User: How does a small protein grip a surface where greasy side chains lie among acids and bases, covering the former without stranding a charge away from water? The target is a JAB domain-containing protein from Bacillales, and the starting design is a 91-residue minibinder.

Target sequence: MIPIVRVTLKPENYIMQNENYIFGCEEAAPIFIEEISECAREVISMICLNAQNEILNYSVISLGKVDKVSVDYNVLLTTALLSCAKFIIIGHNHPSNNLKPSQVDIDTTKNIGKLCKIVDVELLDSLIVTPEKKWLSIRSYIKNKGDKFNV

Starting binder: GIEEEIRRLRERLKELAREYAELMGEEVDVESLTPAYLANLVLFGLLFPSYSNPDEDDSERGRRARRIKREFRAALRRYVAAEEELARLRQ

Modelled complex:
């Protein structure tokens, strides 16, 4: 007996959102701020987009212990692939209100980017959000790390 | 018609992306890129670093960059709306 299978994603809840597309970090950040910025623990979540930047879904990827979170790469990749995502945006909160990425945050972002590229998915950015409703782009932080900004 | 509007908006997006790339000192072949990819270059900062919060540089370059991004976003929204309308008309 050979089973015939179909694999799908089943929604478990919904975000009330009028916009169907995300263009730029400024449009992604409010979603992460609303969903996770006030969580007491660090939470990692993901927005999946198609090739036209249309929103496919939002998912929680990892829930951390107090003061720490680790990425479940299997959940991330499975969700992105089953969503048929072309692009993803990830985000996590810092309950401390400190926007500065840790080295772990930076390494995790780079690892996710590498894994996604192997499966033809592009990580557009990784955002940090805080209870004060502020946000930071890790892509921009990484790019600026070796440069001195002149004002 | 709407197909001509879509073509005009696509060319406008390329023009703005080219202007943005010039402002940032980068060379980009915008002719080979989709509107979504152009949007990622300009609005996700794939060409250039963006700031860690919404504050931006107050220099002439910073003011020009913000203006280009605003115009790009406006044209992009019109482009998306026009594409959706065309899809509805062809059903």
């Amino acid at each position: 007996m050979i089973p015939i299978v179909r694999v799908t994603l089943k929604p478990e809840n919904y975000i009330m959102q009028n916009e169907n597309y995300i263009f730029g970090c400024e449009e992604a950040a409010p979603i992460f701020i609303e969903e996770i910025s006030e969580c007491a623990r660090e939470v990692i979540s993901m927005i999946c987009l198609n090739a036209q930047n249309e929103i496919l879904n939002y998912s929680v990827i990892s829930l951390g212990k107090v003061d720490k979170v680790s990425v479940d790469y299997n959940v991330l990749l499975t969700t992105a692939l089953l969503s048929c995502a072309k692009f993803i945006i990830i985000g996590h909160n810092h309950p401390s209100n400190n926007l500065k990425p840790s080295q772990v945050d930076i390494d995790t972002t780079k690892n996710i980017g590498k894994l996604c590229k192997i499966v033809d998915v592009e990580l557009l950015d990784s955002l940090i959000v805080t209870p004060e409703k502020k946000w930071l782009s890790i892509r921009s932080y990484i790019k600026n790390k070796g440069d001195k900004f002149n004002v | 018609g709407i197909e001509e509007e879509i073509r005009r908006l696509r060319e406008r997006l390329k023009e703005l992306a080219r202007e943005y790339a010039e402002l940032m000192g980068e060379e980009v072949d915008v002719e080979s890129l989709t509107p979504a990819y152009l949007a990622n270059l300009v609005l996700f900062g794939l060409l250039f670093p963006s700031y860690s919060n919404p504050d931006e540089d107050d220099s002439e370059r910073g003011r020009r960059a913000r203006r280009i991004k605003r115009e790009f976003r406006a044209a992009l929204r019109r482009y998306v709306a026009a594409e959706e309308e065309l899809a509805r008309l062809r059903q």

Model: It has to match both shape and charge. At the start, the binder's second and third helices surround the target's Phe23, and the loop between them runs past the target's Arg139 and Lys143. All structures and binding outcomes here are computed, and none is measured. Each trial is compared with the template, the best design up to that point.

User: The first trial edits the binder with F44M, Y51L and E84M. How does it stack up against the starting design?

Model: Far behind in predicted binding, with no reliable placement on the target. In the template, Phe44 on the second helix nestles among the target's Ile22, Phe23, Gly24, Cys25, Ile89 and Leu124. Glu84 on the third helix hydrogen-bonds to the target's Tyr21, while the loop's Tyr51 has no lasting partner. Losing the well-surrounded ring is a plausible cause, though the three edits cannot be separated.

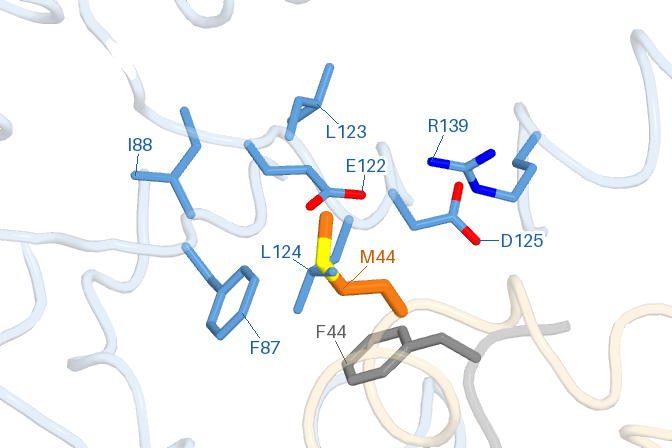
Close-up of F44M near the target's Phe87, Leu124 and Arg139, with the old side chain gray, the new one orange and target residues blue. Only one of the repeated predictions is pictured each time, with dashes for its possible hydrogen bonds; the text counts only contacts that most of the models share.

User: What would you expect from L46A, F48V and Y51T, all in the loop?

Model: Stronger binding, probably, so this becomes the template. The binder shifts: position 46 trades the target's Arg139 for Lys143, Val48 grazes Ser140, and Thr51 finds Leu136. The binder's Ser50 now forms a main-chain hydrogen bond with the target's Ser137, and Phe44 gains a backbone bond to Arg139 while leaving Phe23. Together, the smaller side chains may let the loop settle against the target's strand.

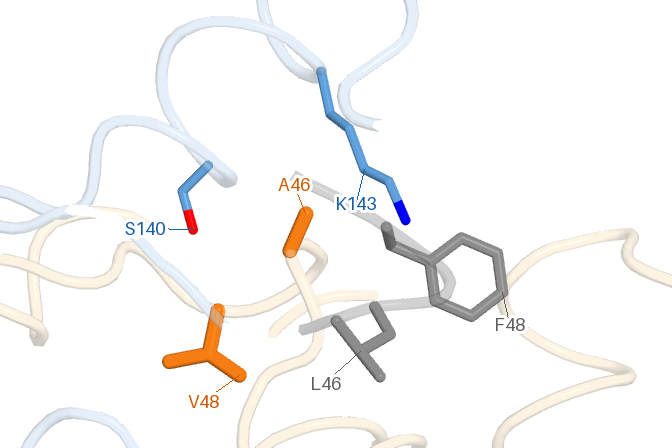
Close-up of L46A and F48V with the target's Ser140 and Lys143.

User: What happens to affinity with E26P and F44Y?

Model: Predicted affinity falls sharply, and no convincing complex emerges. The binder's loop residue Glu26 only brushes the target's Lys143, whereas Phe44 sits against Ile89, Leu124 and their neighbours. Tyrosine might push a hydroxyl into that snug site, but proline could also distort the binder's backbone.

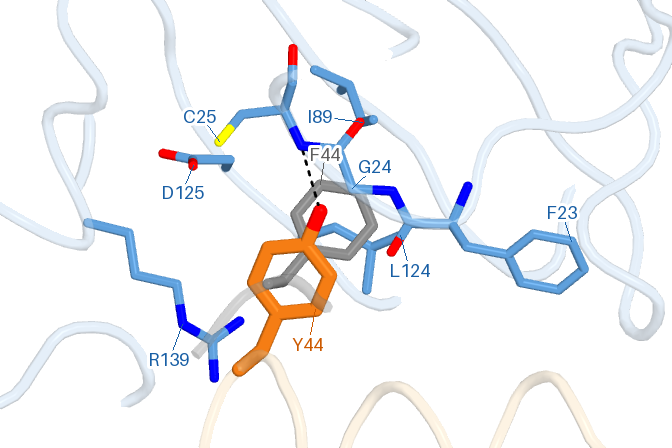
Close-up of F44Y with the target's Cys25, Ile89 and Leu124.

User: How does S50E compare with the template?

Model: It comes out ahead in the prediction and is carried forward. Glu50 keeps serine's main-chain bond to the target's Ser137 and adds contact with Trp135 and Ser140. The binder's Thr51 now bonds to the backbone of Trp135, Gly45 bonds to Lys143, and Phe44 returns to Phe23. A better-seated loop seems to outweigh placing an acid near the target's Glu26.

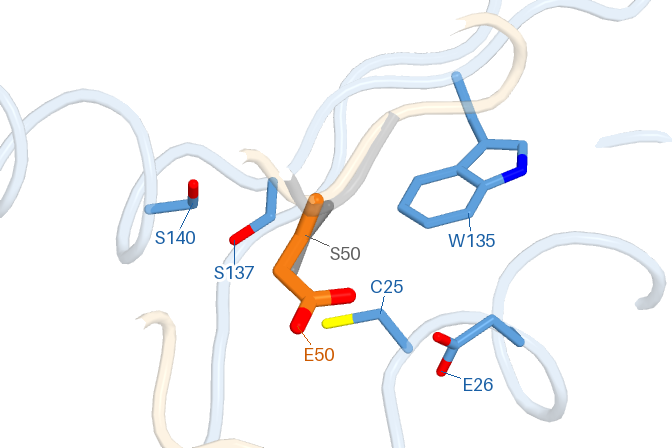
Close-up of S50E with the target's Glu26, Trp135, Ser137 and Ser140.

User: And what would you expect from reversing that charge with E50R?

Model: Much weaker binding, likely. Arg50 keeps the backbone bonds and the contact with the target's Trp135, but no longer rests against Ser140, and the binder's Gly45 loses Lys143. It forms no salt bridge with the target's Glu26. The target's Lys134, Arg139 and Lys143 may make a positive charge unwelcome along this loop, though the contacts alone hardly explain so large a drop.

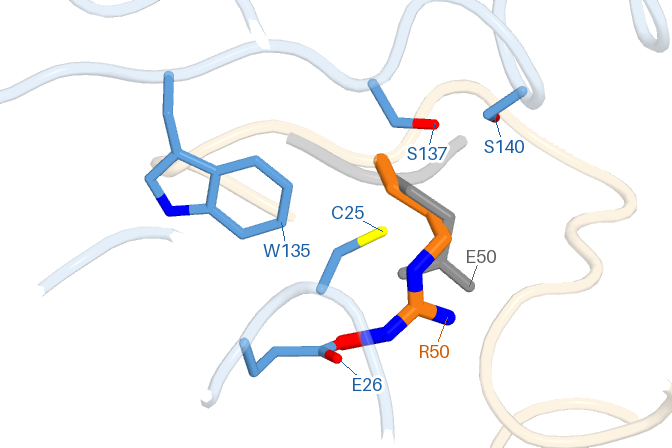
Close-up of E50R with the target's Glu26, Trp135, Ser137 and Ser140.

User: What do N40F and F44L do to affinity?

Model: Modelled affinity drops steeply, and the binder's position becomes uncertain. In the template, Asn40 on the second helix hydrogen-bonds to the target's Asn53 and touches Leu124. Phenylalanine cannot make that bond, and leucine at 44 may fill its site less well than a flat ring. Either could be responsible.

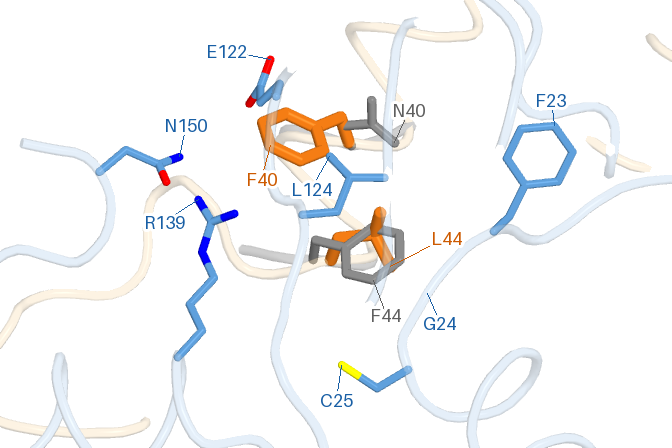
Close-up of F44L and N40F with the target's Phe23, Leu124 and Arg139.

User: Where does a variant with A46L and V80M stand?

Model: Far behind the template, as predicted binding goes. Met80 on the third helix meets the target's Tyr21 and Phe23, just as valine does. Leu46 keeps Arg139 and gains a backbone bond to Lys143, but leaves Ser140. The binder shifts, and its Glu50 loses both Trp135 and the main-chain bond to Ser137. Bulk at 46 may lever the loop off the strand, although V80M could contribute.

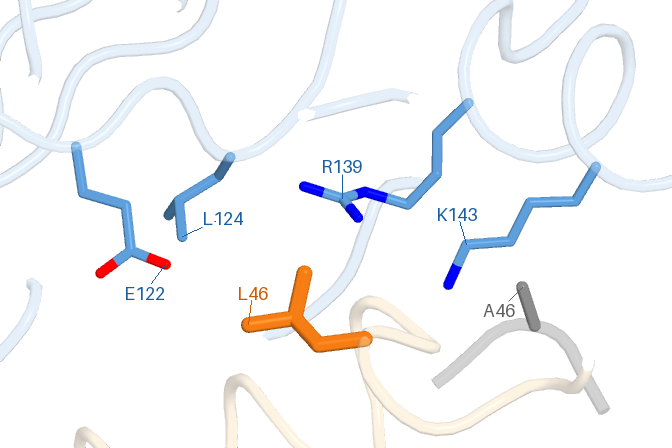
Close-up of A46L with the target's Leu124, Arg139 and Lys143.

User: What would you expect from S52E?

Model: Probably far weaker binding. The loop's Ser52 bonds to the backbone of the target's Trp135 through both its hydroxyl and its main chain. Glu52 gives that up for a salt bridge with Lys134 and contact with Leu99, and the binder's Gly45 loses Lys143. An exposed ion pair, competing with water, appears to be a poor trade for bonds that hold the loop in register.

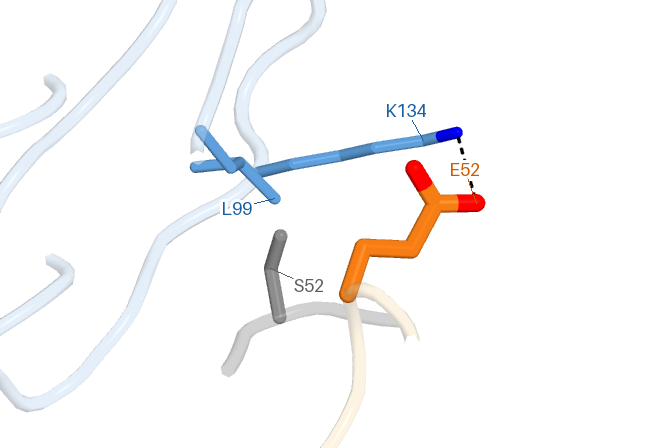
Close-up of S52E with the target's Leu99 and Lys134.

User: What happens to affinity with A36F, Y37K and R77F?

Model: Computed affinity falls a long way. Phe36 on the second helix and Phe77 on the third both reach the target's Phe23, but Arg77's salt bridge to Glu27 is gone. Lys37 lacks tyrosine's contact with the target's Phe87 and sits near the like-charged Lys86. The binder's Ala39 and Arg73 also lose their hold on Phe23, so the added rings may displace existing partners. No single edit can be blamed.

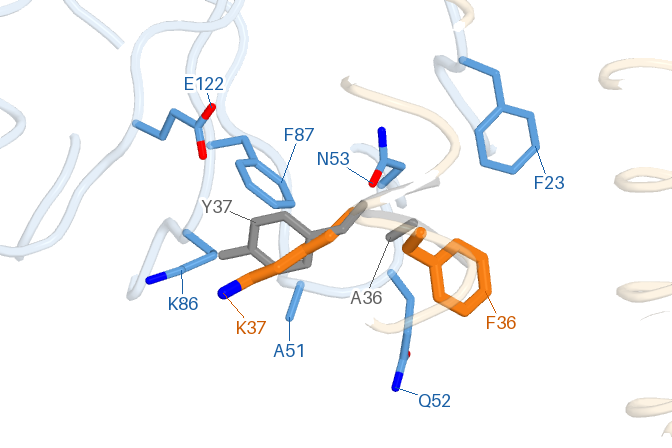
Close-up of A36F and Y37K with the target's Phe23, Gln52, Lys86 and Phe87.

User: How do Y37R and L43M measure up?

Model: They are predicted to beat the template, and both are kept. Arg37 still lies against the target's Phe87 and adds a salt bridge to Glu122, despite the nearby Lys86. Met43, also on the second helix, touches Phe23 as leucine does. Arginine's reach and flat tip may allow what Lys37 does not achieve, but methionine could share the credit.

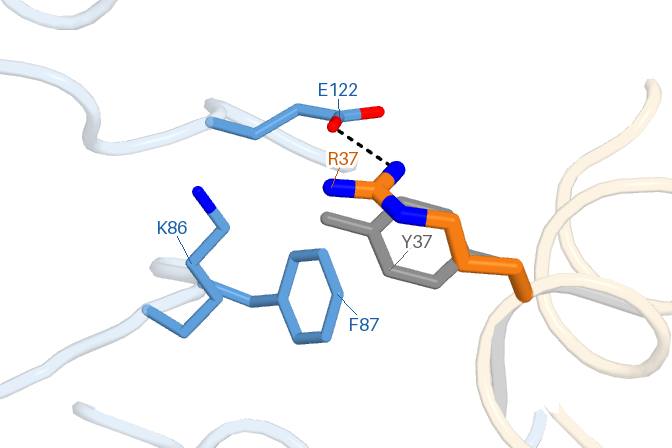
Close-up of Y37R with the target's Lys86, Phe87 and Glu122.

User: What would you expect with A46R, E50K and K69A?

Model: Binding is likely to be much weaker. Arg46 forms a salt bridge with the target's Glu26, while Ala69 on the third helix gives up lysine's bridge to the same residue. Lys50 merely skims Leu99 and Trp135, without glutamate's backbone bonds to Ser137 and Ser140. The binder's Gly45 and Thr51 lose hydrogen bonds too. This fits a dislike of positive charge at 50 without isolating it.

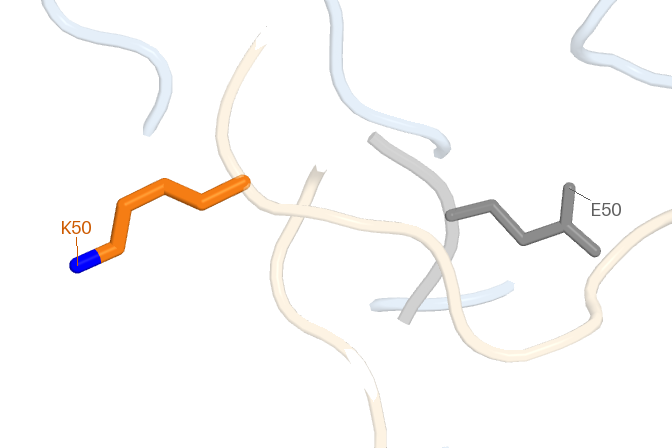
Close-up of E50K, with no target residue drawn.

User: How does affinity respond to A39N and P49Q?

Model: It holds about steady in the prediction, so neither edit is kept. Asn39 on the second helix retains alanine's contact with the target's Phe23 and adds a hydrogen bond to its backbone. In the loop, Pro49 rests on the target's Asn144, which Gln49 only grazes. A gain and a loss may cancel, or both edits may matter little.

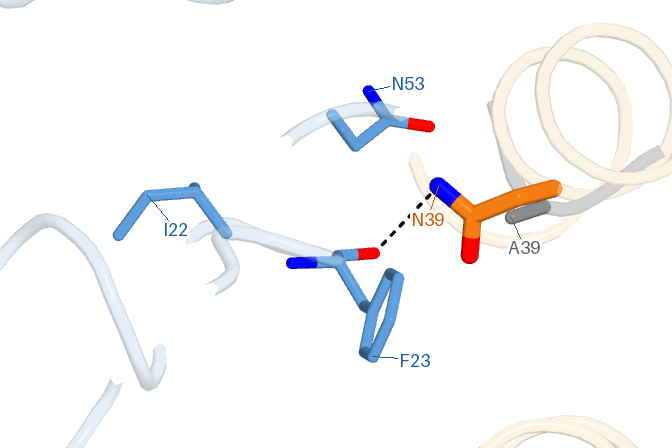
Close-up of A39N with the target's Ile22, Phe23 and Asn53.

User: How does the combination R37F, A46D and K69R stack up?

Model: Behind the template in modelled binding. Phe37 lies against the target's Lys86 and Phe87 but cannot pair with Glu122, and Arg69 lacks lysine's salt bridge to Glu26. Asp46 gains a bridge to Arg139, yet the binder's Gly45 loses Lys143, Thr51 loses Leu136 and Phe44 loses Phe23. The new ion pair apparently does not repay these losses.

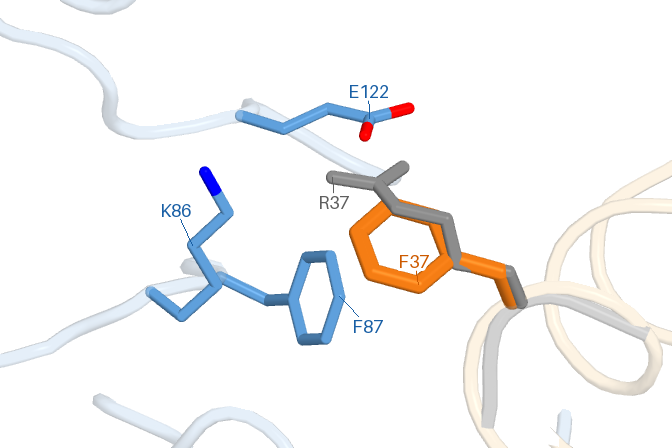
Close-up of R37F with the target's Lys86, Phe87 and Glu122.

User: What would you expect from M43I, P49T and L76F?

Model: Far weaker binding, probably, with no dependable docked arrangement. In the template, Met43 and the third helix's Leu76 both touch the target's Phe23, and Pro49 meets Asn144. A branched isoleucine and a bulky ring might crowd Phe23, while threonine might loosen the loop. With no contacts to compare, the cause stays open.

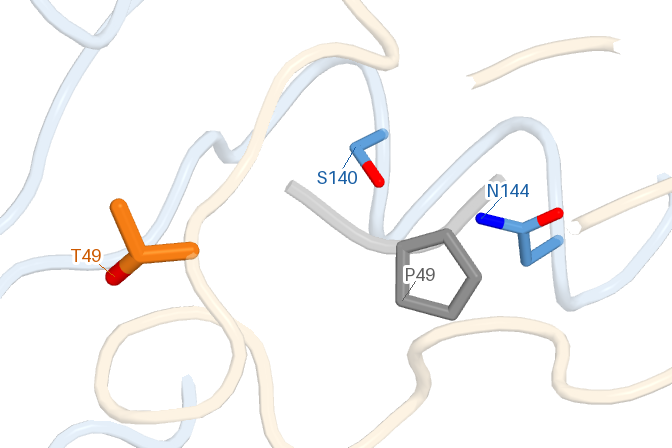
Close-up of P49T with the target's Ser140 and Asn144.

User: What happens to affinity with A39N and L76A?

Model: Predicted affinity rises, and both edits are adopted. Asn39 again bonds to the backbone of the target's Phe23, and Ala76 still touches that residue. The binder's Arg77 gains contact with Phe23 as Phe44 loses it, and Glu50 no longer sits close to the target's Glu26. Trimming position 76 may make room for a better fit, but neither edit is tested alone.

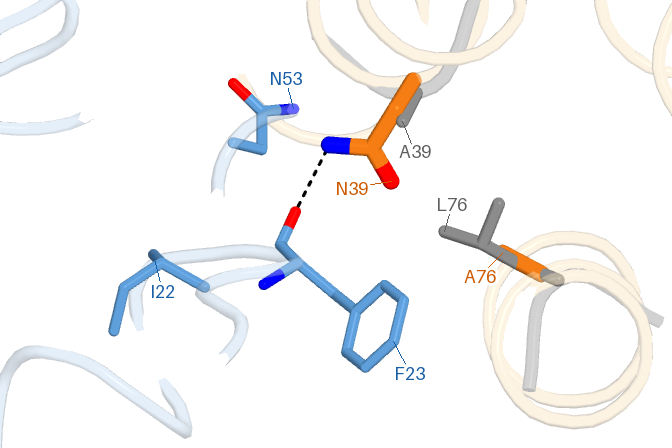
Close-up of A39N and L76A with the target's Ile22, Phe23 and Asn53.

User: Which design is best overall?

Model: That one, carrying Y37R, A39N, L43M, L46A, F48V, S50E, Y51T and L76A. It is predicted to bind far better than the start, and its interface is modelled with confidence.

Final binder: GIEEEIRRLRERLKELAREYAELMGEEVDVESLTPARLNNLVMFGALVPETSNPDEDDSERGRRARRIKREFRAAARRYVAAEEELARLRQ

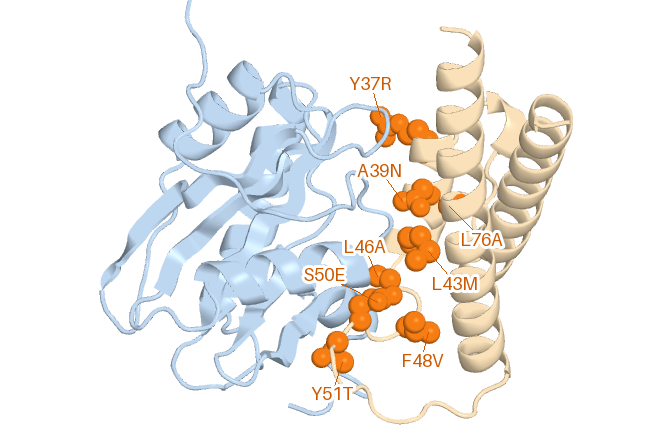
The final complex, with the target pale blue, the binder pale orange and side chains that differ from the start as orange spheres.

User: So what does this target want from a binder?

Model: The predictions favor keeping Phe44 against the target's Ile89 and Leu124, with Asn40 bonded to Asn53. Every replacement at 44 fares badly, though always alongside other edits. Around the target's Phe23, they favor Asn39, Met43, Ala76 and Val80 over designs with extra rings. They also favor arginines at 37, 73 and 77, facing the target's Glu122, Glu26, Glu27 and Glu19.

In the loop, they favor compact residues, Gly45, Ala46, Val48 and Thr51, and close backbone pairing with the target's strand from Trp135 to Ser137. The clearest evidence, from single edits, supports glutamate at 50 and serine at 52. The things to avoid are positive charge at 50, probably bulk at 46, and any salt bridge gained at the cost of the loop's backbone hydrogen bonds.